# Designing a nanobody against a DUF2442 domain protein

Target, a DUF2442 domain-containing protein from Cyanophyceae: MQYPKLVSVQVLEDYVLLVEFTNQDYRKYDMERLFDVAMFAPLRNVALFRSFRIEPRGHGLVWSEEIDVSEYELWTRGEVPRVEELARTQVGSL

Starting nanobody (VHH): QVQLVESGGGLVQPGRSLRLSCAASGYTIGNGFLAWYRQAPGKQRELVASILGPDDTDYADSVKGRFTISRDNGKNTVYLQMNSLKPEDTAVYYCNVGLLKYWGQGTQVTVSS

Here is the predicted structure of the unmutated complex.
């Protein structure tokens, strides 16, 4: 099964990501849910958390060789945002 | 190449209605994020109405109950129905698709006696 790929990712607040996918859908994903897992615990450091990169061809997010999150997790476990949440992320761009 | 063509603006008396259209080409609007913004002289551009998917809508408080955003995917077009227009609604109206990715050039709406 192929999932839509990541197009863009931005931080909404704290550790919450807004993820845009190739199918023009969006997911809101709170990374803090993963911080009790040893692999992800380092991301409590905000500077490290904010240093993510989108993997080539949009297959997920990478912070280091040991810390990544797949498009599967972001797509299947993320919340669909409400339209006003999307609209509010645009305030700083105007 | 993506193009958004706005139409339907004009000069109208207070209390009248206008319907703005924004026809997209080179981009399929689908169930994505669609919005109308407006900018009055000397003011910042403000969000008027937005829609995501079939029925998730939001409106600025000043237009609630008077304006309705909608889409027609068969015509690849976004609409703004504006009823009970007031002088305060005077502005250039812009359509936006794709969360600030693509913008129209704007259409002037003037509400004046």
């Amino acid at each position: 099964m192929q999932y839509p790929k990541l197009v863009s990712v931005q931080v909404l607040e704290d550790y919450v990501l807004l993820v845009e996918f190739t199918n023009q859908d969006y997911r809101k994903y709170d990374m803090e849910r993963l911080f009790d897992v040893a692999m992800f615990a380092p991301l409590r450091n905000v500077a490290l958390f904010r240093s993510f990169r989108i993997e080539p061809r949009g297959h997920g997010l990478v912070w280091s060789e040991e810390i990544d999150v797949s498009e599967y997790e972001l797509w299947t476990r993320g919340e669909v945002p409400r339209v006003e949440e999307l609209a509010r992320t645009q305030v700083g761009s105007l | 190449q993506v193009q958004l063509v706005e139409s339907g603006g004009g000069l109208v008396q207070p209390g009248r209605s206008l319907r703005l259209s924004c026809a997209a080409s080179g981009y399929t609007i689908g169930n994505g994020f669609l919005a109308w913004y407006r900018q009055a002289p000397g003011k910042q551009r403000e969000l008027v109405a937005s829609i995501l998917g079939p029925d998730d809508t939001d409106y600025a408080d000043s237009v609630k109950g008077r304006f309705t955003i909608s889409r027609d995917n068969g015509k690849n077009t976004v609409y703004l129905q504006m009823n009970s227009l007031k002088p305060e609604d005077t502005a250039v109206y812009y359509c936006n698709v794709g969360l600030l990715k693509y913008w129209g050039q704007g259409t002037q709406v003037t509400v004046s006696s």

The starting binder lies against a helical stretch of the target (Val83, Glu84, Leu86, Ala87), the loop after it (Gln90, Ser93, Leu94), and strands carrying Glu20, Gln24 and Tyr26. Numbering is sequential along each chain rather than by an antibody scheme. All structures and binding effects described here are computed predictions, not laboratory measurements.

Every mutation is in the binder, and each candidate is built from and compared with the best design so far.

## 1. Position 56

What does Asp56→Thr do in CDR2?

Result: Predicted affinity decreases, and the starting design stays. Asp56 packs against target Arg82 and Val83 and hydrogen-bonds to the Val83 backbone, despite the like charge of target Glu84 nearby. With threonine, no reliable pose emerges, suggesting that the aspartate helps anchor the loop.

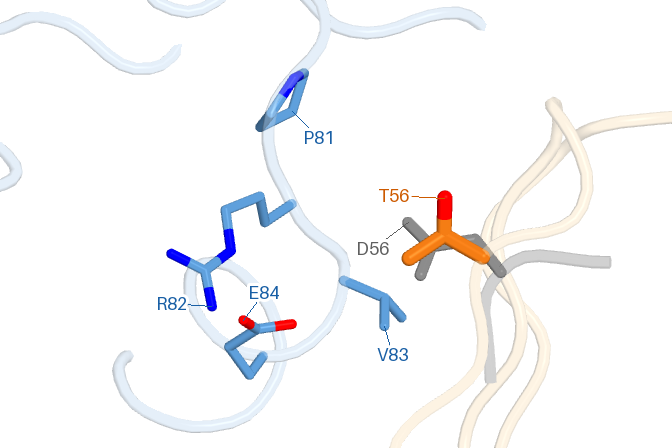
Asp56→Thr beside target Arg82, Val83 and Glu84, with the old side chain gray, the new one orange and target residues blue. The close-ups each come from a single predicted structure, whose polar contacts are dashed; the text counts only contacts that most of the models share.

## 2. Position 100

How does Leu100→Asn in CDR3 fare?

Result: Predicted affinity increases, and the mutation is kept. Leucine rests against target Gln90 and Ser93. Asparagine gives up Ser93 but still packs against Gln90 and adds a hydrogen bond to it through its own backbone. A polar residue may better suit these polar neighbors.

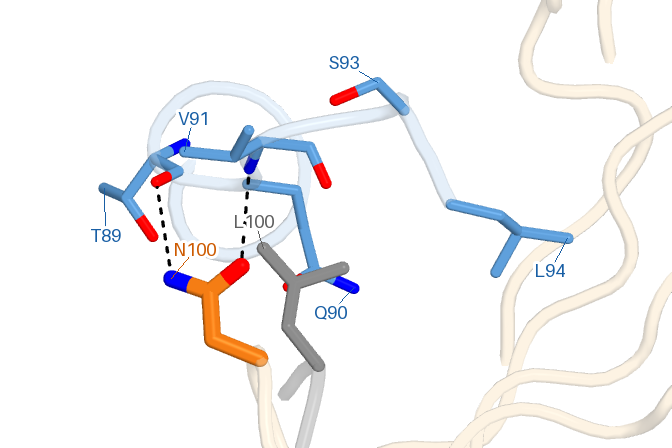
Leu100→Asn with target Gln90 and Ser93.

## 3. Position 27

What follows from Tyr27→Asn in CDR1?

Result: Predicted affinity is essentially unchanged, so Tyr27 stays. The tyrosine only grazes target Gln24, and asparagine makes no lasting contact, so there seems little to lose at this stage.

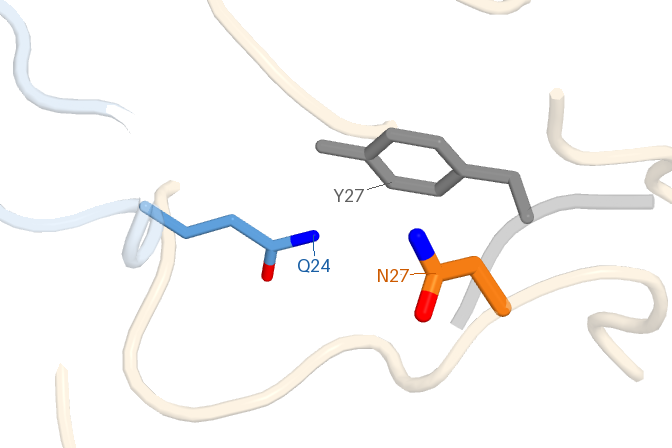
Tyr27→Asn near target Gln24.

## 4. Positions 50 and 98

What happens when Ser50→Gly in CDR2 accompanies Gly98→Arg in CDR3?

Result: Predicted affinity increases, and both mutations are carried forward. Gly98 has no stable contact, whereas Arg98 forms a salt bridge with target Glu20, replacing the one from binder Lys101. Ser50 brushes target Val83 and Ala87; glycine brushes only Val83.

Binder Tyr27 and the Asn31 backbone gain hydrogen bonds to target Gln24, and framework Tyr37 gains one to the target's Ala87 backbone. Removing the serine may allow a closer fit, but neither mutation is tested alone.

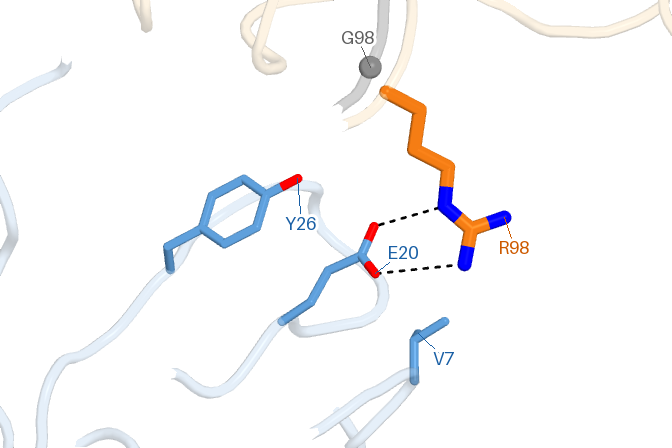
Gly98→Arg with target Val7, Glu20 and Tyr26.

## 5. Positions 50 and 58

How do Gly50→Ser and Asp58→Asn fare together in CDR2?

Result: Predicted affinity decreases sharply, and neither is kept. Asn58 still packs against target Glu84, without aspartate's like charge, while Ser50 again brushes target Ala87. These contacts do not explain the drop, and either mutation could be responsible.

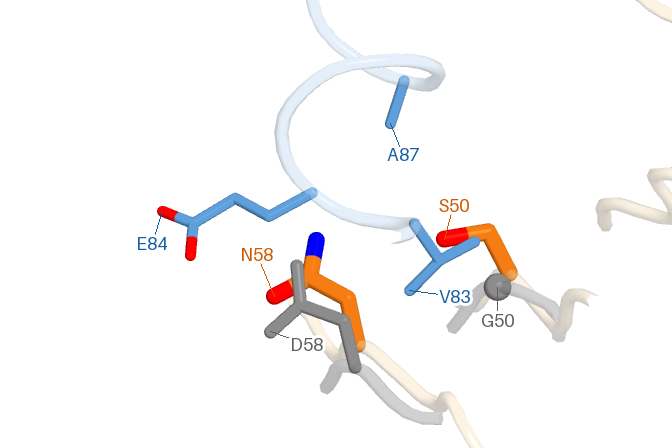
Gly50→Ser and Asp58→Asn beside target Val83, Glu84 and Ala87.

## 6. Position 31

What is the effect of Asn31→Lys in CDR1?

Result: Predicted affinity decreases, so Asn31 stays. Lysine keeps the backbone hydrogen bond to target Gln24, packs against that residue and forms a salt bridge with target Asp25. Binder Leu47, Asp58 and Tyr59 also engage target Arg88. However, binder Tyr37, Asn96 and Asn100 lose their hydrogen bonds to target Gln90, which may outweigh the gains.

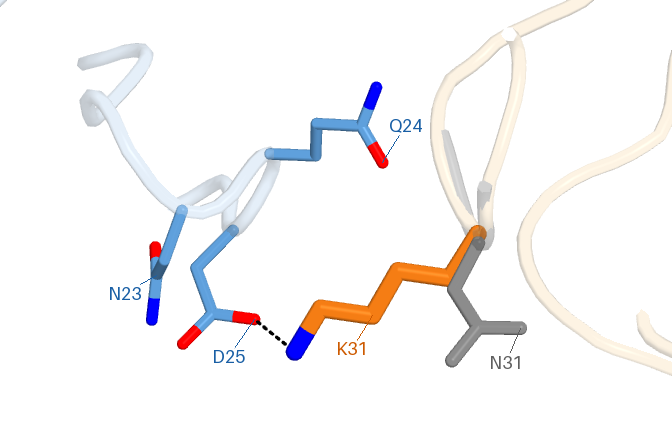
Asn31→Lys with target Asn23, Gln24 and Asp25.

## 7. Position 58

What does Asp58→Tyr bring to CDR2?

Result: Predicted affinity holds about steady, and Asp58 remains. Tyrosine keeps the packing against target Glu84, removes the like charge and hydrogen-bonds to target Arg88. Binder Tyr37 gains packing against target Ala87 while binder Leu52 loses target Leu86, so the changes may cancel.

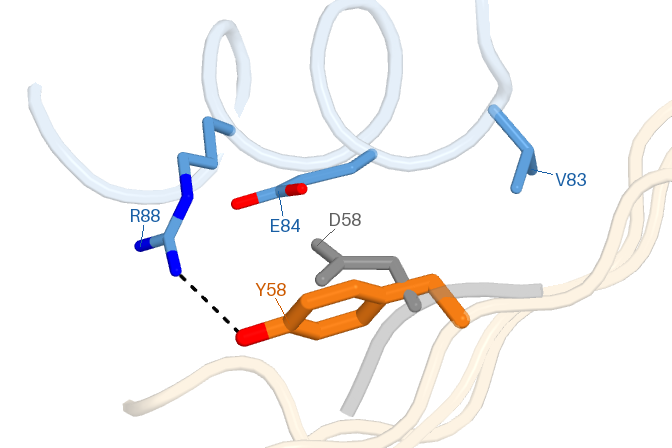
Asp58→Tyr with target Val83, Glu84 and Arg88.

## 8. Positions 29 and 50

What comes of combining Ile29→Phe in CDR1 with Gly50→Ser in CDR2?

Result: There is a large decrease in predicted affinity, and both are discarded. Ile29 and Gly50 make only glancing contact with target Gln24 and Val83, respectively, and the candidate has no dependable pose. Either larger side chain could disturb the fit, though Ser50 is shared with candidate 5.

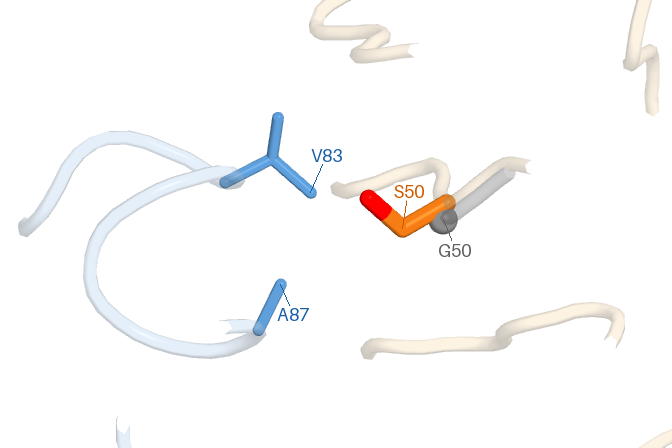
Gly50→Ser near target Val83 and Ala87.

## 9. Position 32

How does CDR1 respond to Gly32→Leu?

Result: Predicted affinity decreases steeply, so Gly32 stays. Glycine just skims target Gln24, and with leucine the complex cannot be placed reliably. The loop may need glycine's small size or its unusual backbone freedom.

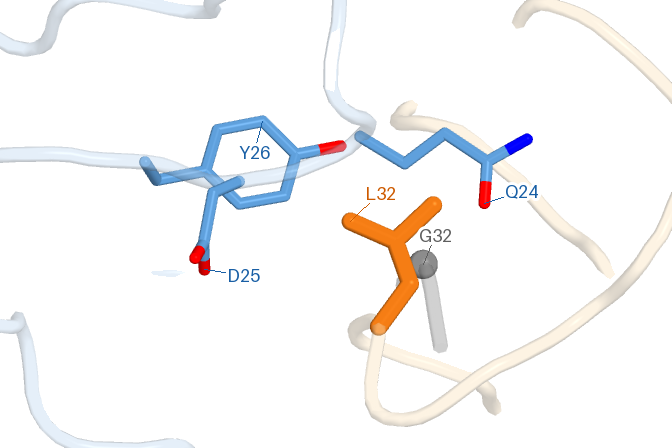
Gly32→Leu beside target Gln24, Asp25 and Tyr26.

## 10. Positions 30 and 51

What do Gly30→Arg in CDR1 and Ile51→Arg in CDR2 do together?

Result: Predicted affinity stays about the same, and neither is adopted. Arg30 turns a marginal contact with target Gln24 into packing and a backbone hydrogen bond. Arg51, like isoleucine, hardly reaches target Val83. Binder Asp58 gains a salt bridge with target Arg88, but binder Leu52 loses target Leu86, and a backbone bond to Gln24 shifts from binder Asn31 to Gly32. The contacts seem more rearranged than improved.

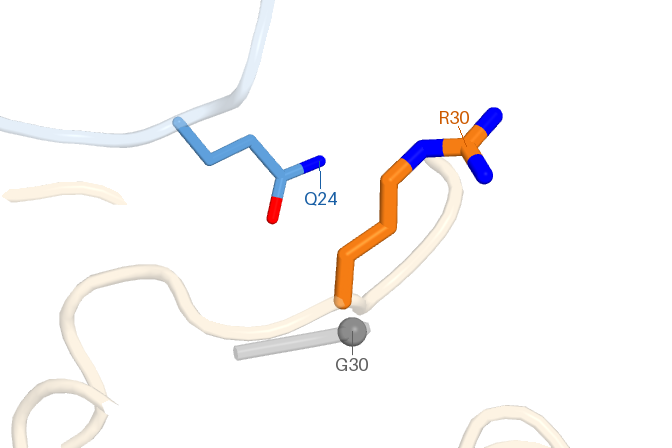
Gly30→Arg next to target Gln24.

## 11. Positions 31 and 101

What happens when Asn31→Lys in CDR1 is paired with Lys101→Tyr in CDR3?

Result: Predicted affinity increases, making this the best design so far. Lys31 again adds packing against target Gln24 and a salt bridge with target Asp25. Binder Leu47, Asp58 and Tyr59 again engage target Arg88, and this time the hydrogen bonds to target Gln90 survive.

Only Tyr101 separates this from candidate 6, so it makes the difference when Lys31 is present. Yet it only brushes target Ser8 and Glu20, where Lys101 no longer has a stable contact. Its effect may be indirect, perhaps removing a positive charge near binder Arg98.

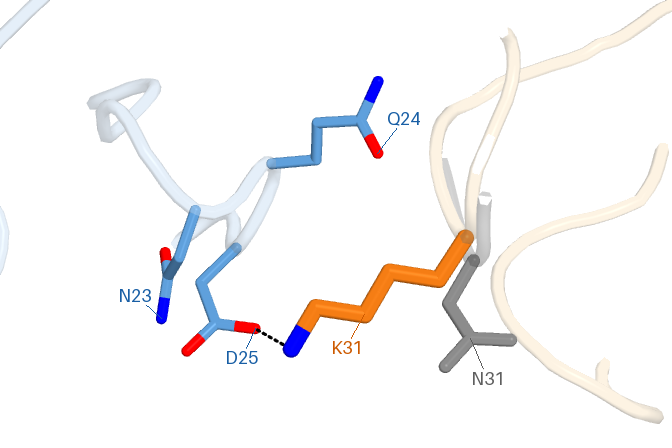
Asn31→Lys alongside target Asn23, Gln24 and Asp25.

## 12. Positions 29 and 58

How does Ile29→Ser in CDR1 fare alongside Asp58→Tyr in CDR2?

Result: Predicted affinity decreases greatly, and both are rejected. Ile29 by now has a backbone hydrogen bond to target Gln24, which serine loses. Binder Lys31 also loses its hold on Gln24, and binder Tyr37 its bond to target Gln90. Tyr58 trades a salt bridge with target Arg88 for a hydrogen bond. Isoleucine may support the shape of CDR1, but Tyr58, though neutral earlier, could share the blame now that it removes a salt bridge.

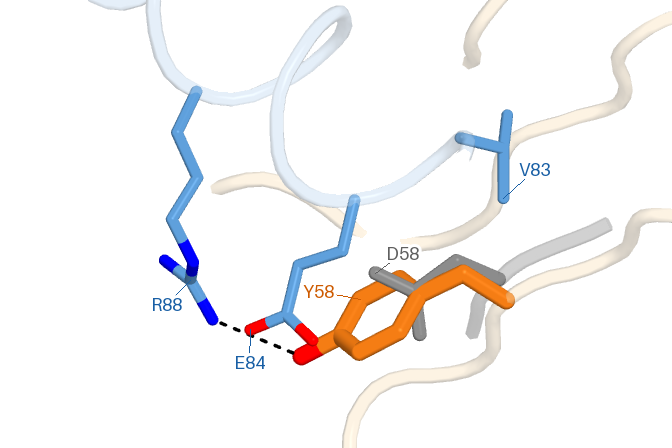
Asp58→Tyr near target Val83, Glu84 and Arg88.

## 13. Positions 32 and 56

What follows from Gly32→Glu in CDR1 with Asp56→Leu in CDR2?

Result: A large decrease in predicted affinity rules out the pair. Glu32 gains packing against target Gln24 and Tyr26, but binder Ile29 loses its bond to Gln24. Leu56, whose side chain cannot hydrogen-bond, only grazes target Val83 and loses target Arg82. Both positions also fare poorly when mutated singly, so both may contribute.

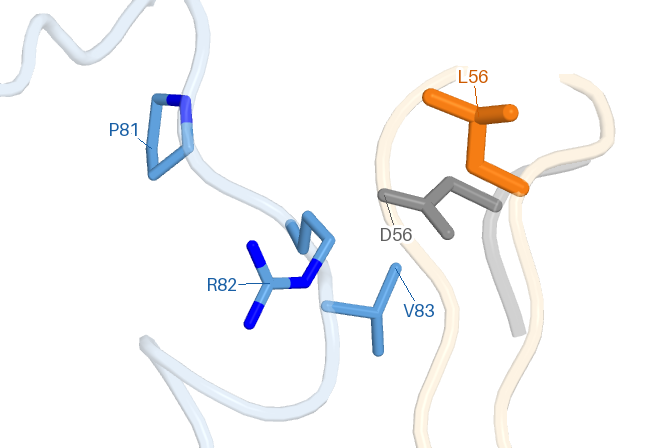
Asp56→Leu with target Pro81, Arg82 and Val83.

## 14. Positions 31 and 50

What is the effect of Lys31→Asn in CDR1 plus Gly50→Ser in CDR2?

Result: Predicted affinity decreases sharply, and Lys31 and Gly50 stay. Asn31 keeps its backbone bond to target Gln24 but lacks lysine's packing and its salt bridge with target Asp25. Ser50 brushes target Ala87, while binder Tyr37 loses its bond to that residue and binder Leu47 and Tyr59 lose target Arg88. Every return to Ser50 accompanies a large drop, which suggests crowding, although another mutation is always present.

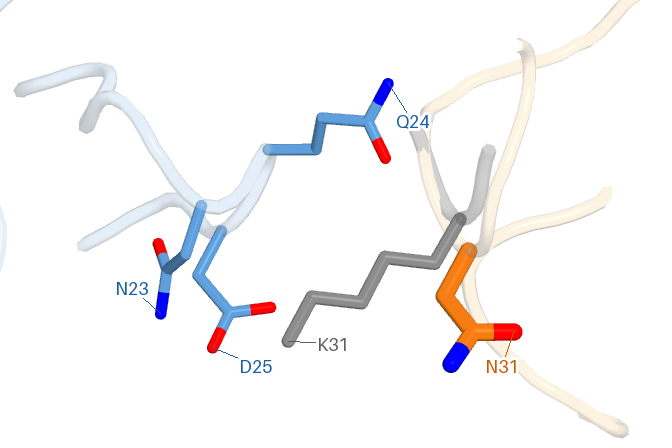
Lys31→Asn with target Asn23, Gln24 and Asp25.

## 15. Positions 50 and 57

What do Gly50→Asp and Thr57→Arg do in CDR2?

Result: Predicted affinity decreases heavily, and neither is retained. Both original residues lightly touch target Val83, and the candidate yields no trustworthy pose. A carboxylate beside nonpolar target Val83 and Ala87 is plausibly costly, but Arg57 may also contribute.

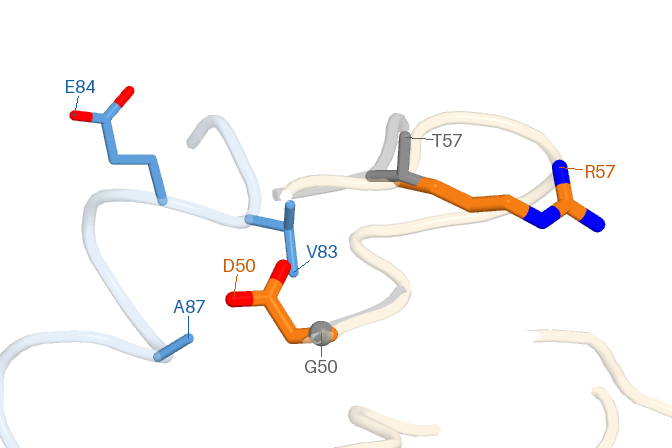
Gly50→Asp and Thr57→Arg, laid onto the earlier design's pose, near target Val83, Glu84 and Ala87.

## 16. Position 33

How does Phe33→Tyr in CDR1 fare?

Result: The decrease in predicted affinity is large, so Phe33 stays. Both rings pack against target Tyr26, Val83, Leu86 and Ala87. With tyrosine, however, binder Leu47 and Tyr59 lose target Arg88, and binder Leu99 loses target Gln90. The added hydroxyl probably fits poorly in this largely nonpolar patch and shifts the binder.

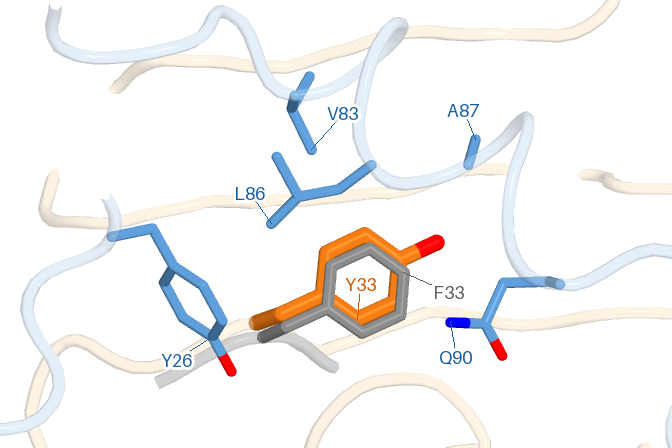
Phe33→Tyr among target Tyr26, Val83, Leu86, Ala87 and Gln90.

## The overall best design

Candidate 11 is the best overall, carrying Asn31→Lys, Ser50→Gly, Gly98→Arg, Leu100→Asn and Lys101→Tyr. Its predicted affinity is far higher than the starting design's, and its interface is modelled with confidence.

Final sequence: QVQLVESGGGLVQPGRSLRLSCAASGYTIGKGFLAWYRQAPGKQRELVAGILGPDDTDYADSVKGRFTISRDNGKNTVYLQMNSLKPEDTAVYYCNVRLNYYWGQGTQVTVSS

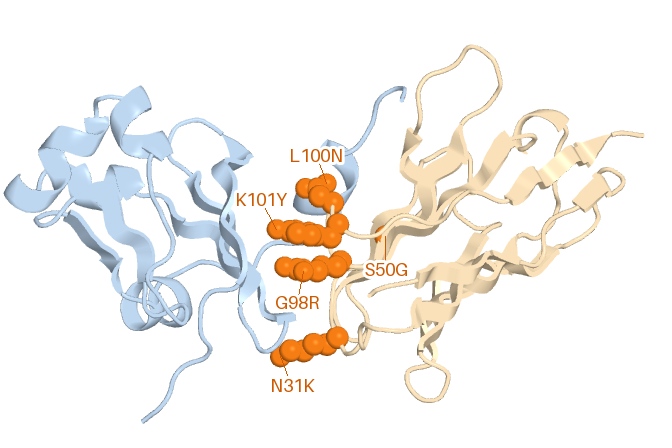
The whole final complex, with the target pale blue, the binder pale orange and side chains that differ from the start as orange spheres.

## What this target wants from a binder

The predictions favor nonpolar side chains against target Tyr26, Val83, Leu86 and Ala87, supplied by binder Phe33, Leu47, Leu52 and Leu99. Around that core they favor hydrogen bonds: CDR1 holds target Gln24, largely through its backbone, while binder Tyr37, Arg45, Asn96 and Asn100 hold target Gln90. Binder Asp56 bonds to the target's Val83 backbone.

Complementary charges complete the modelled interface: binder Arg98 with target Glu20, binder Asp58 with target Arg88, and binder Lys31 with target Asp25. Lys31 is favored only in the company of Tyr101.

The predictions argue against adding a hydroxyl at binder position 33, replacing Asp56 or enlarging Gly32. Less certainly, since these changes always come paired, they favor keeping Gly50 and Ile29. They also warn against gaining a salt bridge at the expense of the hydrogen bonds around target Gln90.